The surface that the binder covers on this bacterial aspartyl-tRNA amidotransferase is mostly helical, with exposed hydrophobic side chains set among polar and charged ones. The binder is a 94-residue miniprotein. Every structure and outcome described here is computed, and none has been tested in the laboratory.

Target sequence: MLQDQIDNDYKKAMLEKNQVKSSTVSFLRAQIKNVIIDKKTDKLPDVEVIAIIKKQVKQRQDSIEQFGKGGRTDLVEKEKAELNILLSYLPAEMLETDLKGIVEAAVKEAQATGVKDMGKVMKVLLPQVAGKADSKRVSDLVKEILSRM

Starting binder sequence: QHRRRDPRSFEERLERALERLWAKALREVASGKEDLESAAEYLREAARRIAARLLRRVSPSGRPALKFLFKRMRRQKVEELQVEAKEVRLERER

Here is the predicted structure of the unmutated complex.
């Protein structure tokens, strides 16, 4: 169970005095606790834990961009270390930002001009995302990008 | 000019202020003096004011990165308050 792994990693990080890992996992545990209390349950299914982790991954990616723009390489390196810890809990699924880039490239390759070209885009895209991303999420993102054209 | 200088970075200064605000907010919720929503908003607003004062001492080029960091620090501290206050309530109710 992913929640159990996270709890065990927190204990290990505290004993090893690994402050980056312990603080990263502590905040993740706080988010999990908040949901557990609201649901009055002992544990969350892995799918819900993964959703919480993905949200924190996006937050770290945004921070890396902002700190880089400000020239704060010390903060960038700290954010990258925290990001790597969070990514270690995710299955080999495609990250949101990677998926968006792949979708945009597929739209360009298919020469798509709107939602009517959805099928052409999916044909280019499917080999790249099969087994790595949720198919509904992929189709929603493609629709979003094509509708903004 | 000030004779004594705080050697801490601006982010360390905000962190210390957040800890003090958080402890006060938690005590007020735990004693029943304040509800959780009001205590969280107080923490949020007080933290915003402190962050704004600190940011005015930062060069214009450095402000965006620190402003983003301060928003994240504030958000995390409010979330910690919410979790801890719920745990205190549950322990009281048994």
């Amino acid at each position: 169970m992913l929640q159990d792994q996270i709890d065990n990693d927190y204990k290990k990080a505290m004993l090893e005095k690994n402050q980056v890992k312990s603080s990263t996992v502590s905040f993740l545990r706080a988010q999990i606790k908040n949901v557990i209390i609201d649901k009055k349950t002992d544990k969350l299914p892995d799918v819900e834990v993964i959703a919480i982790i993905k949200k924190q991954v996006k937050q770290r990616q945004d921070s890396i961009e902002q700190f880089g723009k400000g020239g704060r390489t010390d903060l960038v390196e700290k954010e990258k270390a925290e990001l790597n810890i969070l990514l270690s809990y995710l299955p080999a699924e495609m990250l949101e930002t990677d998926l968006k880039g792949i979708v945009e490239a597929a739209v360009k390759e298919a020469q798509a001009t709107g939602v009517k070209d959805m099928g052409k885009v999916m044909k280019v895209l499917l080999p790249q995302v099969a087994g790595k991303a949720d198919s509904k999420r992929v189709s929603d993102l493609v629709k979003e990008i094509l509708s903004r054209m | 000019q000030h004779r004594r200088r705080d050697p801490r970075s601006f982010e360390e200064r905000l962190e210390r202020a957040l800890e003090r605000l958080w402890a006060k907010a938690l005590r007020e919720v735990a004693s029943g003096k304040e509800d959780l929503e009001s205590a969280a908003e107080y923490l949020r607003e007080a933290a915003r004011r402190i962050a704004a004062r600190l940011l005015r001492r930062v060069s214009p080029s450095g402000r965006p990165a620190l402003k983003f960091l301060f928003k994240r620090m504030r958000r995390q501290k409010v979330e910690e308050l919410q979790v801890e206050a719920k745990e205190v309530r549950l322990e009281r109710e048994r």

The binder's third helix runs from a patch around the target's S63 and F67, past its F27 and A30, to its K33 and I37. Mutations always refer to the binder, and each candidate is made from the best design so far and compared with it.

The first candidate, E11V/A65F/F68W/L69K, has lower predicted affinity. In the starting design, the binder's A65, F68 and L69 all rest against the target's F67, and its E11 forms a salt bridge with the target's R72. The variant has no reliably modelled position on the target. Crowding around F67 and the loss of the charge pair are plausible causes, but their effects cannot be separated.

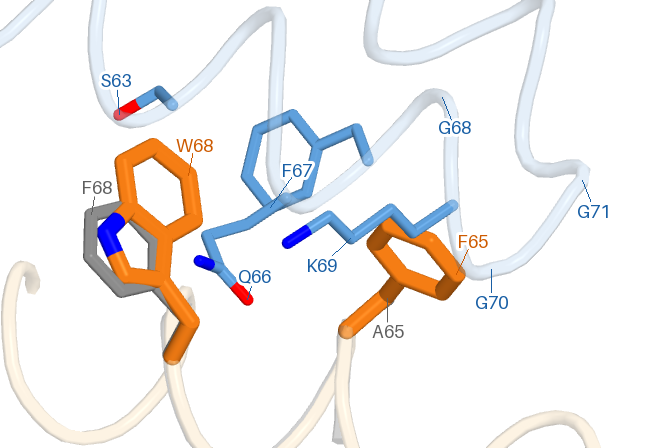
F68W and A65F, laid onto the earlier design's pose near the target's S63, Q66 and F67, with old side chains gray, new ones orange and target residues blue. These views use one predicted model apiece and draw its polar contacts as dashes; the description keeps to bonds found in a majority of the models.

R72A lowers predicted affinity. The binder's arginine pairs with the target's E79, although it also lies near the like charge of the target's R60. Alanine can make no such pair, and the complex becomes uncertain, suggesting that the attraction outweighs the repulsion.

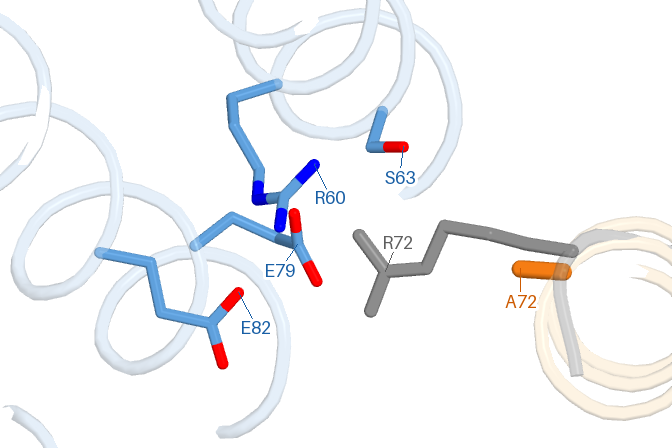
R72A beside the target's R60, S63, E79 and E82.

With E79Q, predicted affinity is essentially unchanged. The binder's glutamate touches the target's F27 and hydrogen-bonds to its Q31. Glutamine keeps that bond but leans on Q31 instead of F27, while the binder's L69 loses touch with the target's L75. The negative charge appears dispensable, and the starting design stands.

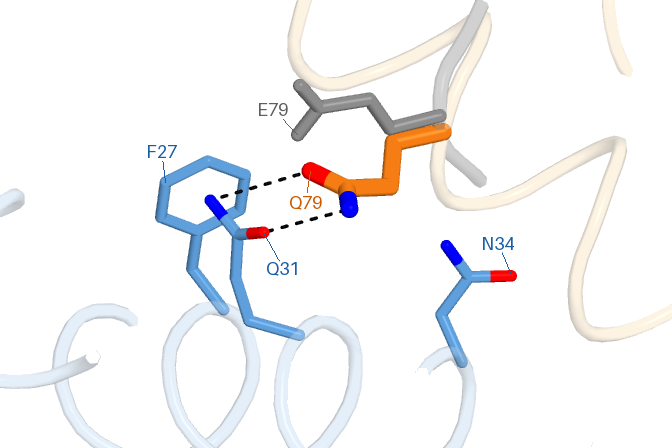
E79Q with the target's F27, Q31 and N34.

F68H gives higher predicted affinity. Phenylalanine lies across the target's D62, S63, Q66 and F67, a largely polar patch. Histidine stays against S63 and F67 and adds a hydrogen bond to S63, and the binder's R72 now also touches the target's R60. A ring that can hydrogen-bond probably suits this mixed surface better. The candidate becomes the best design so far.

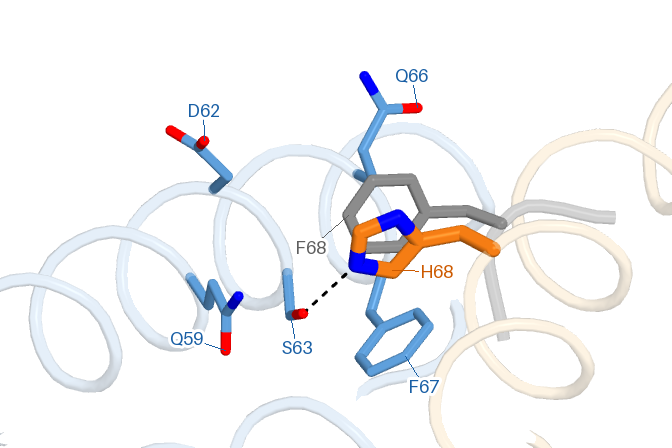
F68H among the target's Q59, D62, S63, Q66 and F67.

Q82K leaves predicted affinity about where it was. Glutamine and lysine both merely graze the target's N34. The binder's E79 gains hydrogen bonds to N34, without evident benefit, and the mutation is not kept.

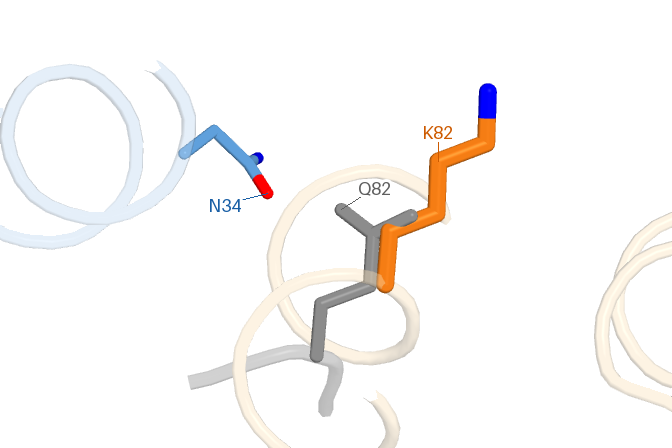
Q82K near the target's N34.

Predicted affinity rises with E79T. In the best design so far, the binder's glutamate rests on the target's F27, whereas threonine touches both F27 and A30. Since removing the charge with glutamine made little difference, the likely advantage is the fit of a short, branched side chain against these nonpolar residues. E79T is carried forward with F68H.

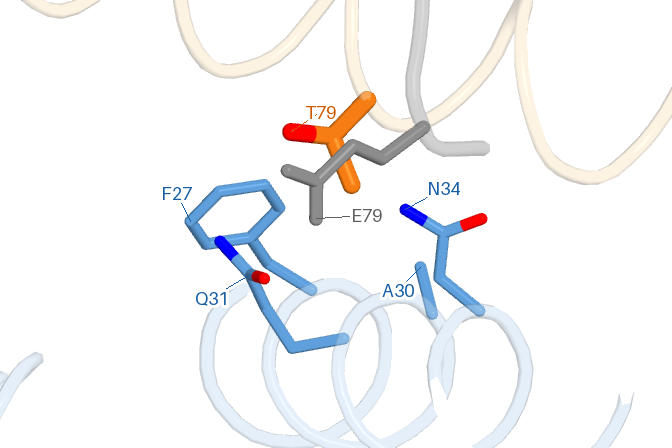
E79T with the target's F27, A30, Q31 and N34.

For L66Y/R72W/Q76R/E87F, predicted affinity is far lower. Before the change, the binder's R72 pairs with the target's E79 and E82, and its E87 with the target's K33. Its Q76 lies on the target's F27, and its L66 only brushes the target. No dependable arrangement emerges for the variant. Replacing both salt-bridging residues with aromatics may explain this, though no single mutation can be blamed.

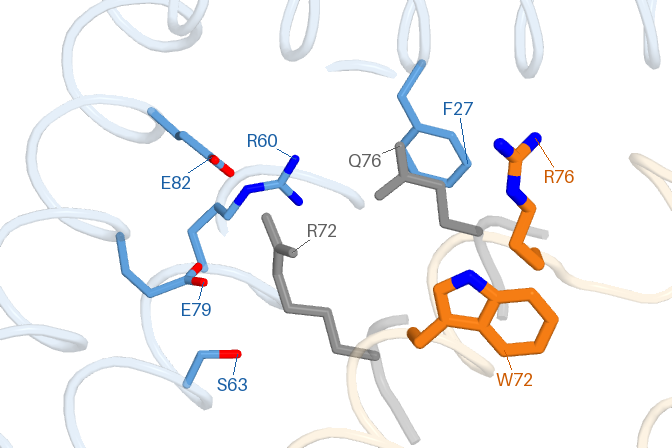
R72W and Q76R, laid onto the earlier design's pose, with the target's F27, R60, E79 and E82.

E11D/R72H/T79K/K86E brings a large drop in predicted affinity. The resulting complex is too uncertain to read, but the former contacts suggest reasons. The binder's K86 pairs with the target's D38, which glutamate would repel, and mostly neutral histidine is a poor substitute for arginine beside the target's E79 and E82. Lysine puts a charge where threonine meets the target's F27 and A30, and aspartate shortens a side chain that here reaches the target's K78.

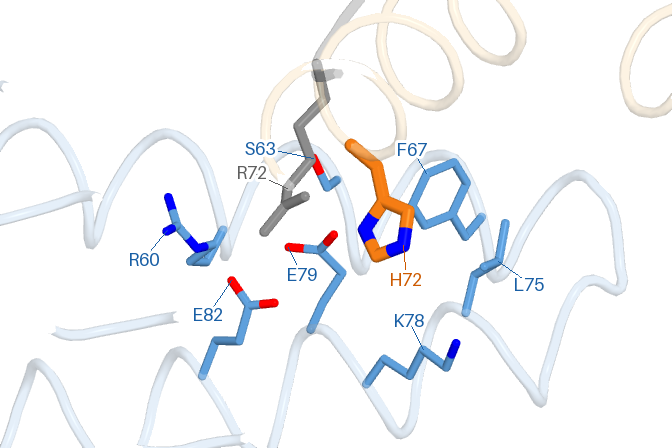
R72H with the target's R60, E79, E82 and neighbouring residues.

R72K raises predicted affinity. Arginine bridges to the target's E79 and E82 while pressing against its R60. Lysine keeps the salt bridge to E79 and lies along that residue, still near R60 but no longer packed against it. Together with the alanine result, this suggests that the site favors a positive charge, and that a slimmer one is easier to fit beside the target's arginine. The best design so far now includes K72.

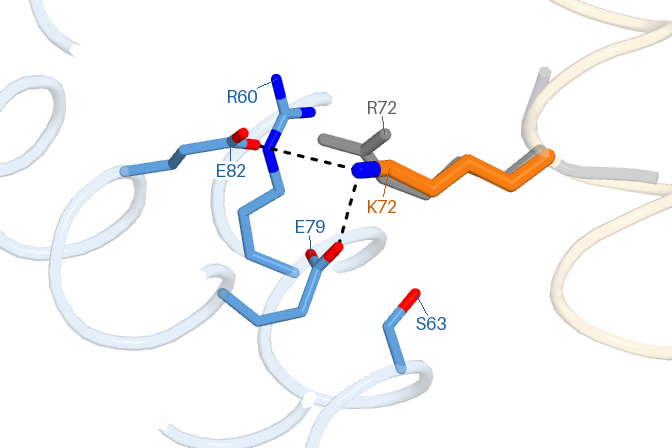
R72K beside the target's R60, S63, E79 and E82.

E80M makes no appreciable difference to predicted affinity. The binder's glutamate has no lasting contact with the target, and methionine reaches the target's A30. This added contact appears to be worth little, and the mutation is set aside.

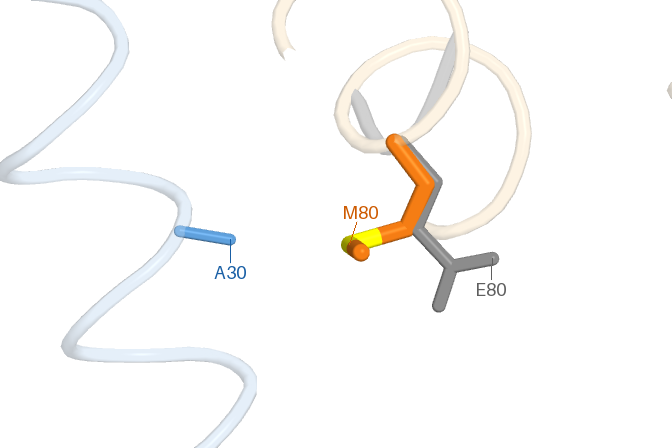
E80M near the target's A30.

Predicted affinity is much lower with K72N/T79P/Q82G/V83I. Asparagine gives up the salt bridge to the target's E79. The other mutations fall where the binder's T79, Q82 and V83 meet the target from F27 to N34, and proline and glycine both tend to destabilize a helix. The variant cannot be placed with confidence, so these explanations remain inferences.

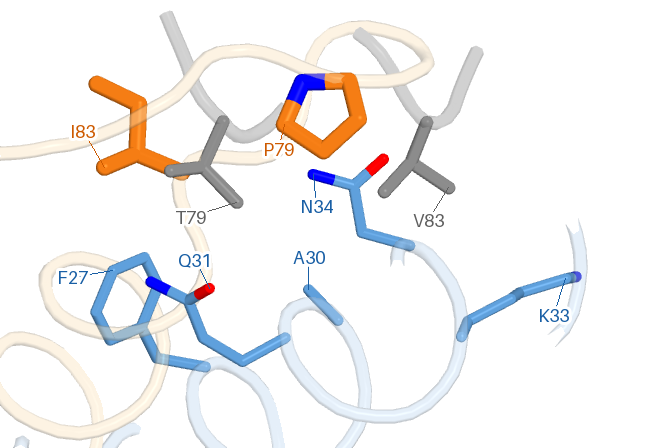
V83I and T79P, laid onto the earlier design's pose, with the target's F27, A30, Q31, K33 and N34.

L43F/Q82K/V83A/K86R has higher predicted affinity. Like valine, the binder's A83 touches the target's A30 and K33, and backbone hydrogen bonds now link binder positions 79 and 83 to the target's N34. R86 keeps the lysine's contact with the target's I37 and salt bridge to its D38, while positions 82 and 86 give up their hydrogen bonds to N34. Position 43 makes no steady contact before or after. The smaller alanine may let the helix settle closer, but only Q82K has been tried alone, to little effect on an earlier design. All four mutations are carried forward.

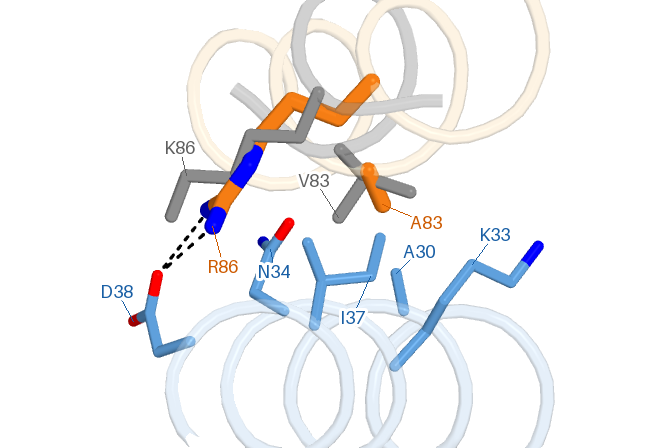
V83A and K86R with the target's A30, K33, N34, I37 and D38.

On this new background, E80M yields about the same predicted affinity. The binder's glutamate now skims the target's F27 and A30, and methionine rests on both and on S26. Even this broader contact brings no clear gain, so E80 stays.

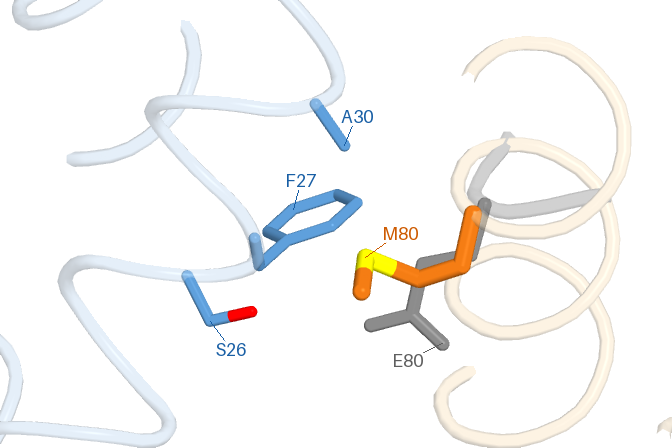
E80M with the target's S26, F27 and A30.

Q76E leaves predicted affinity level. Glutamate retains the glutamine's contact with the target's F27 and adds a salt bridge to its R60. The cost of stripping water from the charges may offset their attraction, and the mutation is not adopted.

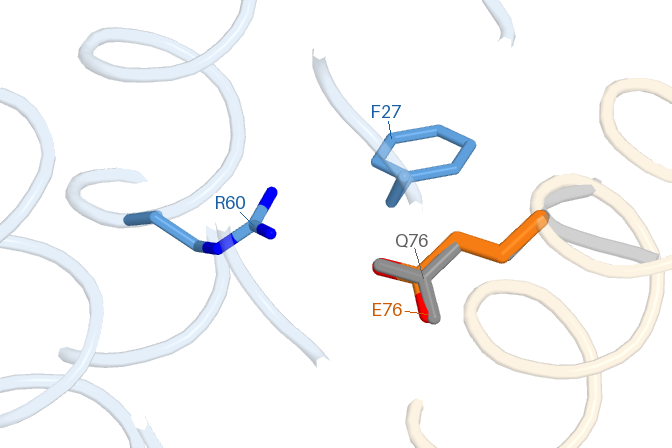
Q76E with the target's F27 and R60.

Predicted affinity holds steady with R13Q. Neither side chain at this position in the binder's first helix engages the target consistently, which fits the outcome. The best design so far is unchanged.

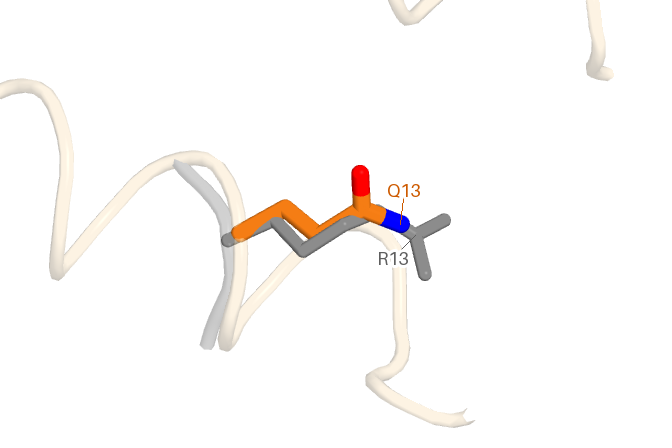
R13Q, with no target residue close enough to be drawn.

L69W/K82Y/R86L/L90A results in lower predicted affinity. Tryptophan adds the target's L75 to the leucine's contact with F67, and tyrosine, like lysine, hardly reaches the target's N34. L86 still touches the target's I37 but cannot pair with its D38, and A90 loses the leucine's contact with I37. The binder's K72 also loses a salt bridge to the target's E82. These losses probably outweigh the added packing, though their separate shares are unknown.

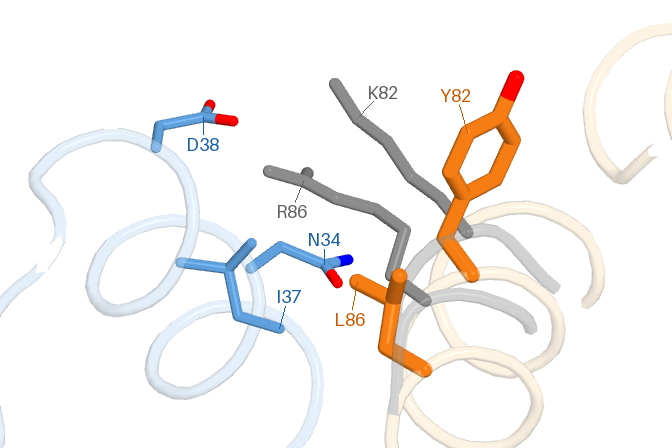
R86L and K82Y with the target's N34, I37 and D38.

The best design overall carries L43F/F68H/R72K/E79T/Q82K/V83A/K86R. Its interface is modelled with confidence, and its predicted affinity is far higher than that of the starting design.

Final binder sequence: QHRRRDPRSFEERLERALERLWAKALREVASGKEDLESAAEYFREAARRIAARLLRRVSPSGRPALKHLFKKMRRQKVTELKAEAREVRLERER

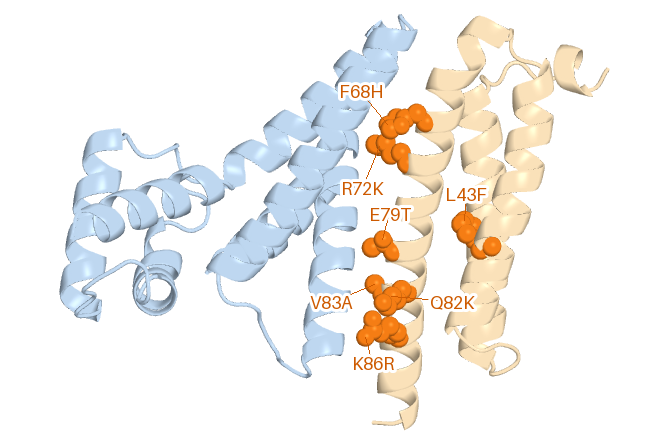
The final complex, with the target pale blue, the binder pale orange and the side chains that differ from the start shown as orange spheres.

On this target, the predictions favor a continuous helix with side chains matched to each patch. The clearest preferences, each shown by a single mutation, are a hydrogen-bonding ring at binder position 68 for the target's S63 and F67, lysine at 72 for its E79 and E82, and compact threonine at 79 for its F27 and A30. Less direct evidence supports a small residue at 83 near the target's N34, a positive charge at 86 for its D38, and leucine at 90 against its I37. The binder's L69 and Q76 help cover the target's F67 and F27, while its E11 and E87 pair with the target's R72 and K33.

The predictions argue against removing the positive charge at binder position 72. Combined mutations also caution against neutralizing or reversing the charge at 86, crowding the target's F67, or putting proline or glycine in the contact helix. Extra contacts from positions 76 and 80 bring no clear predicted gain.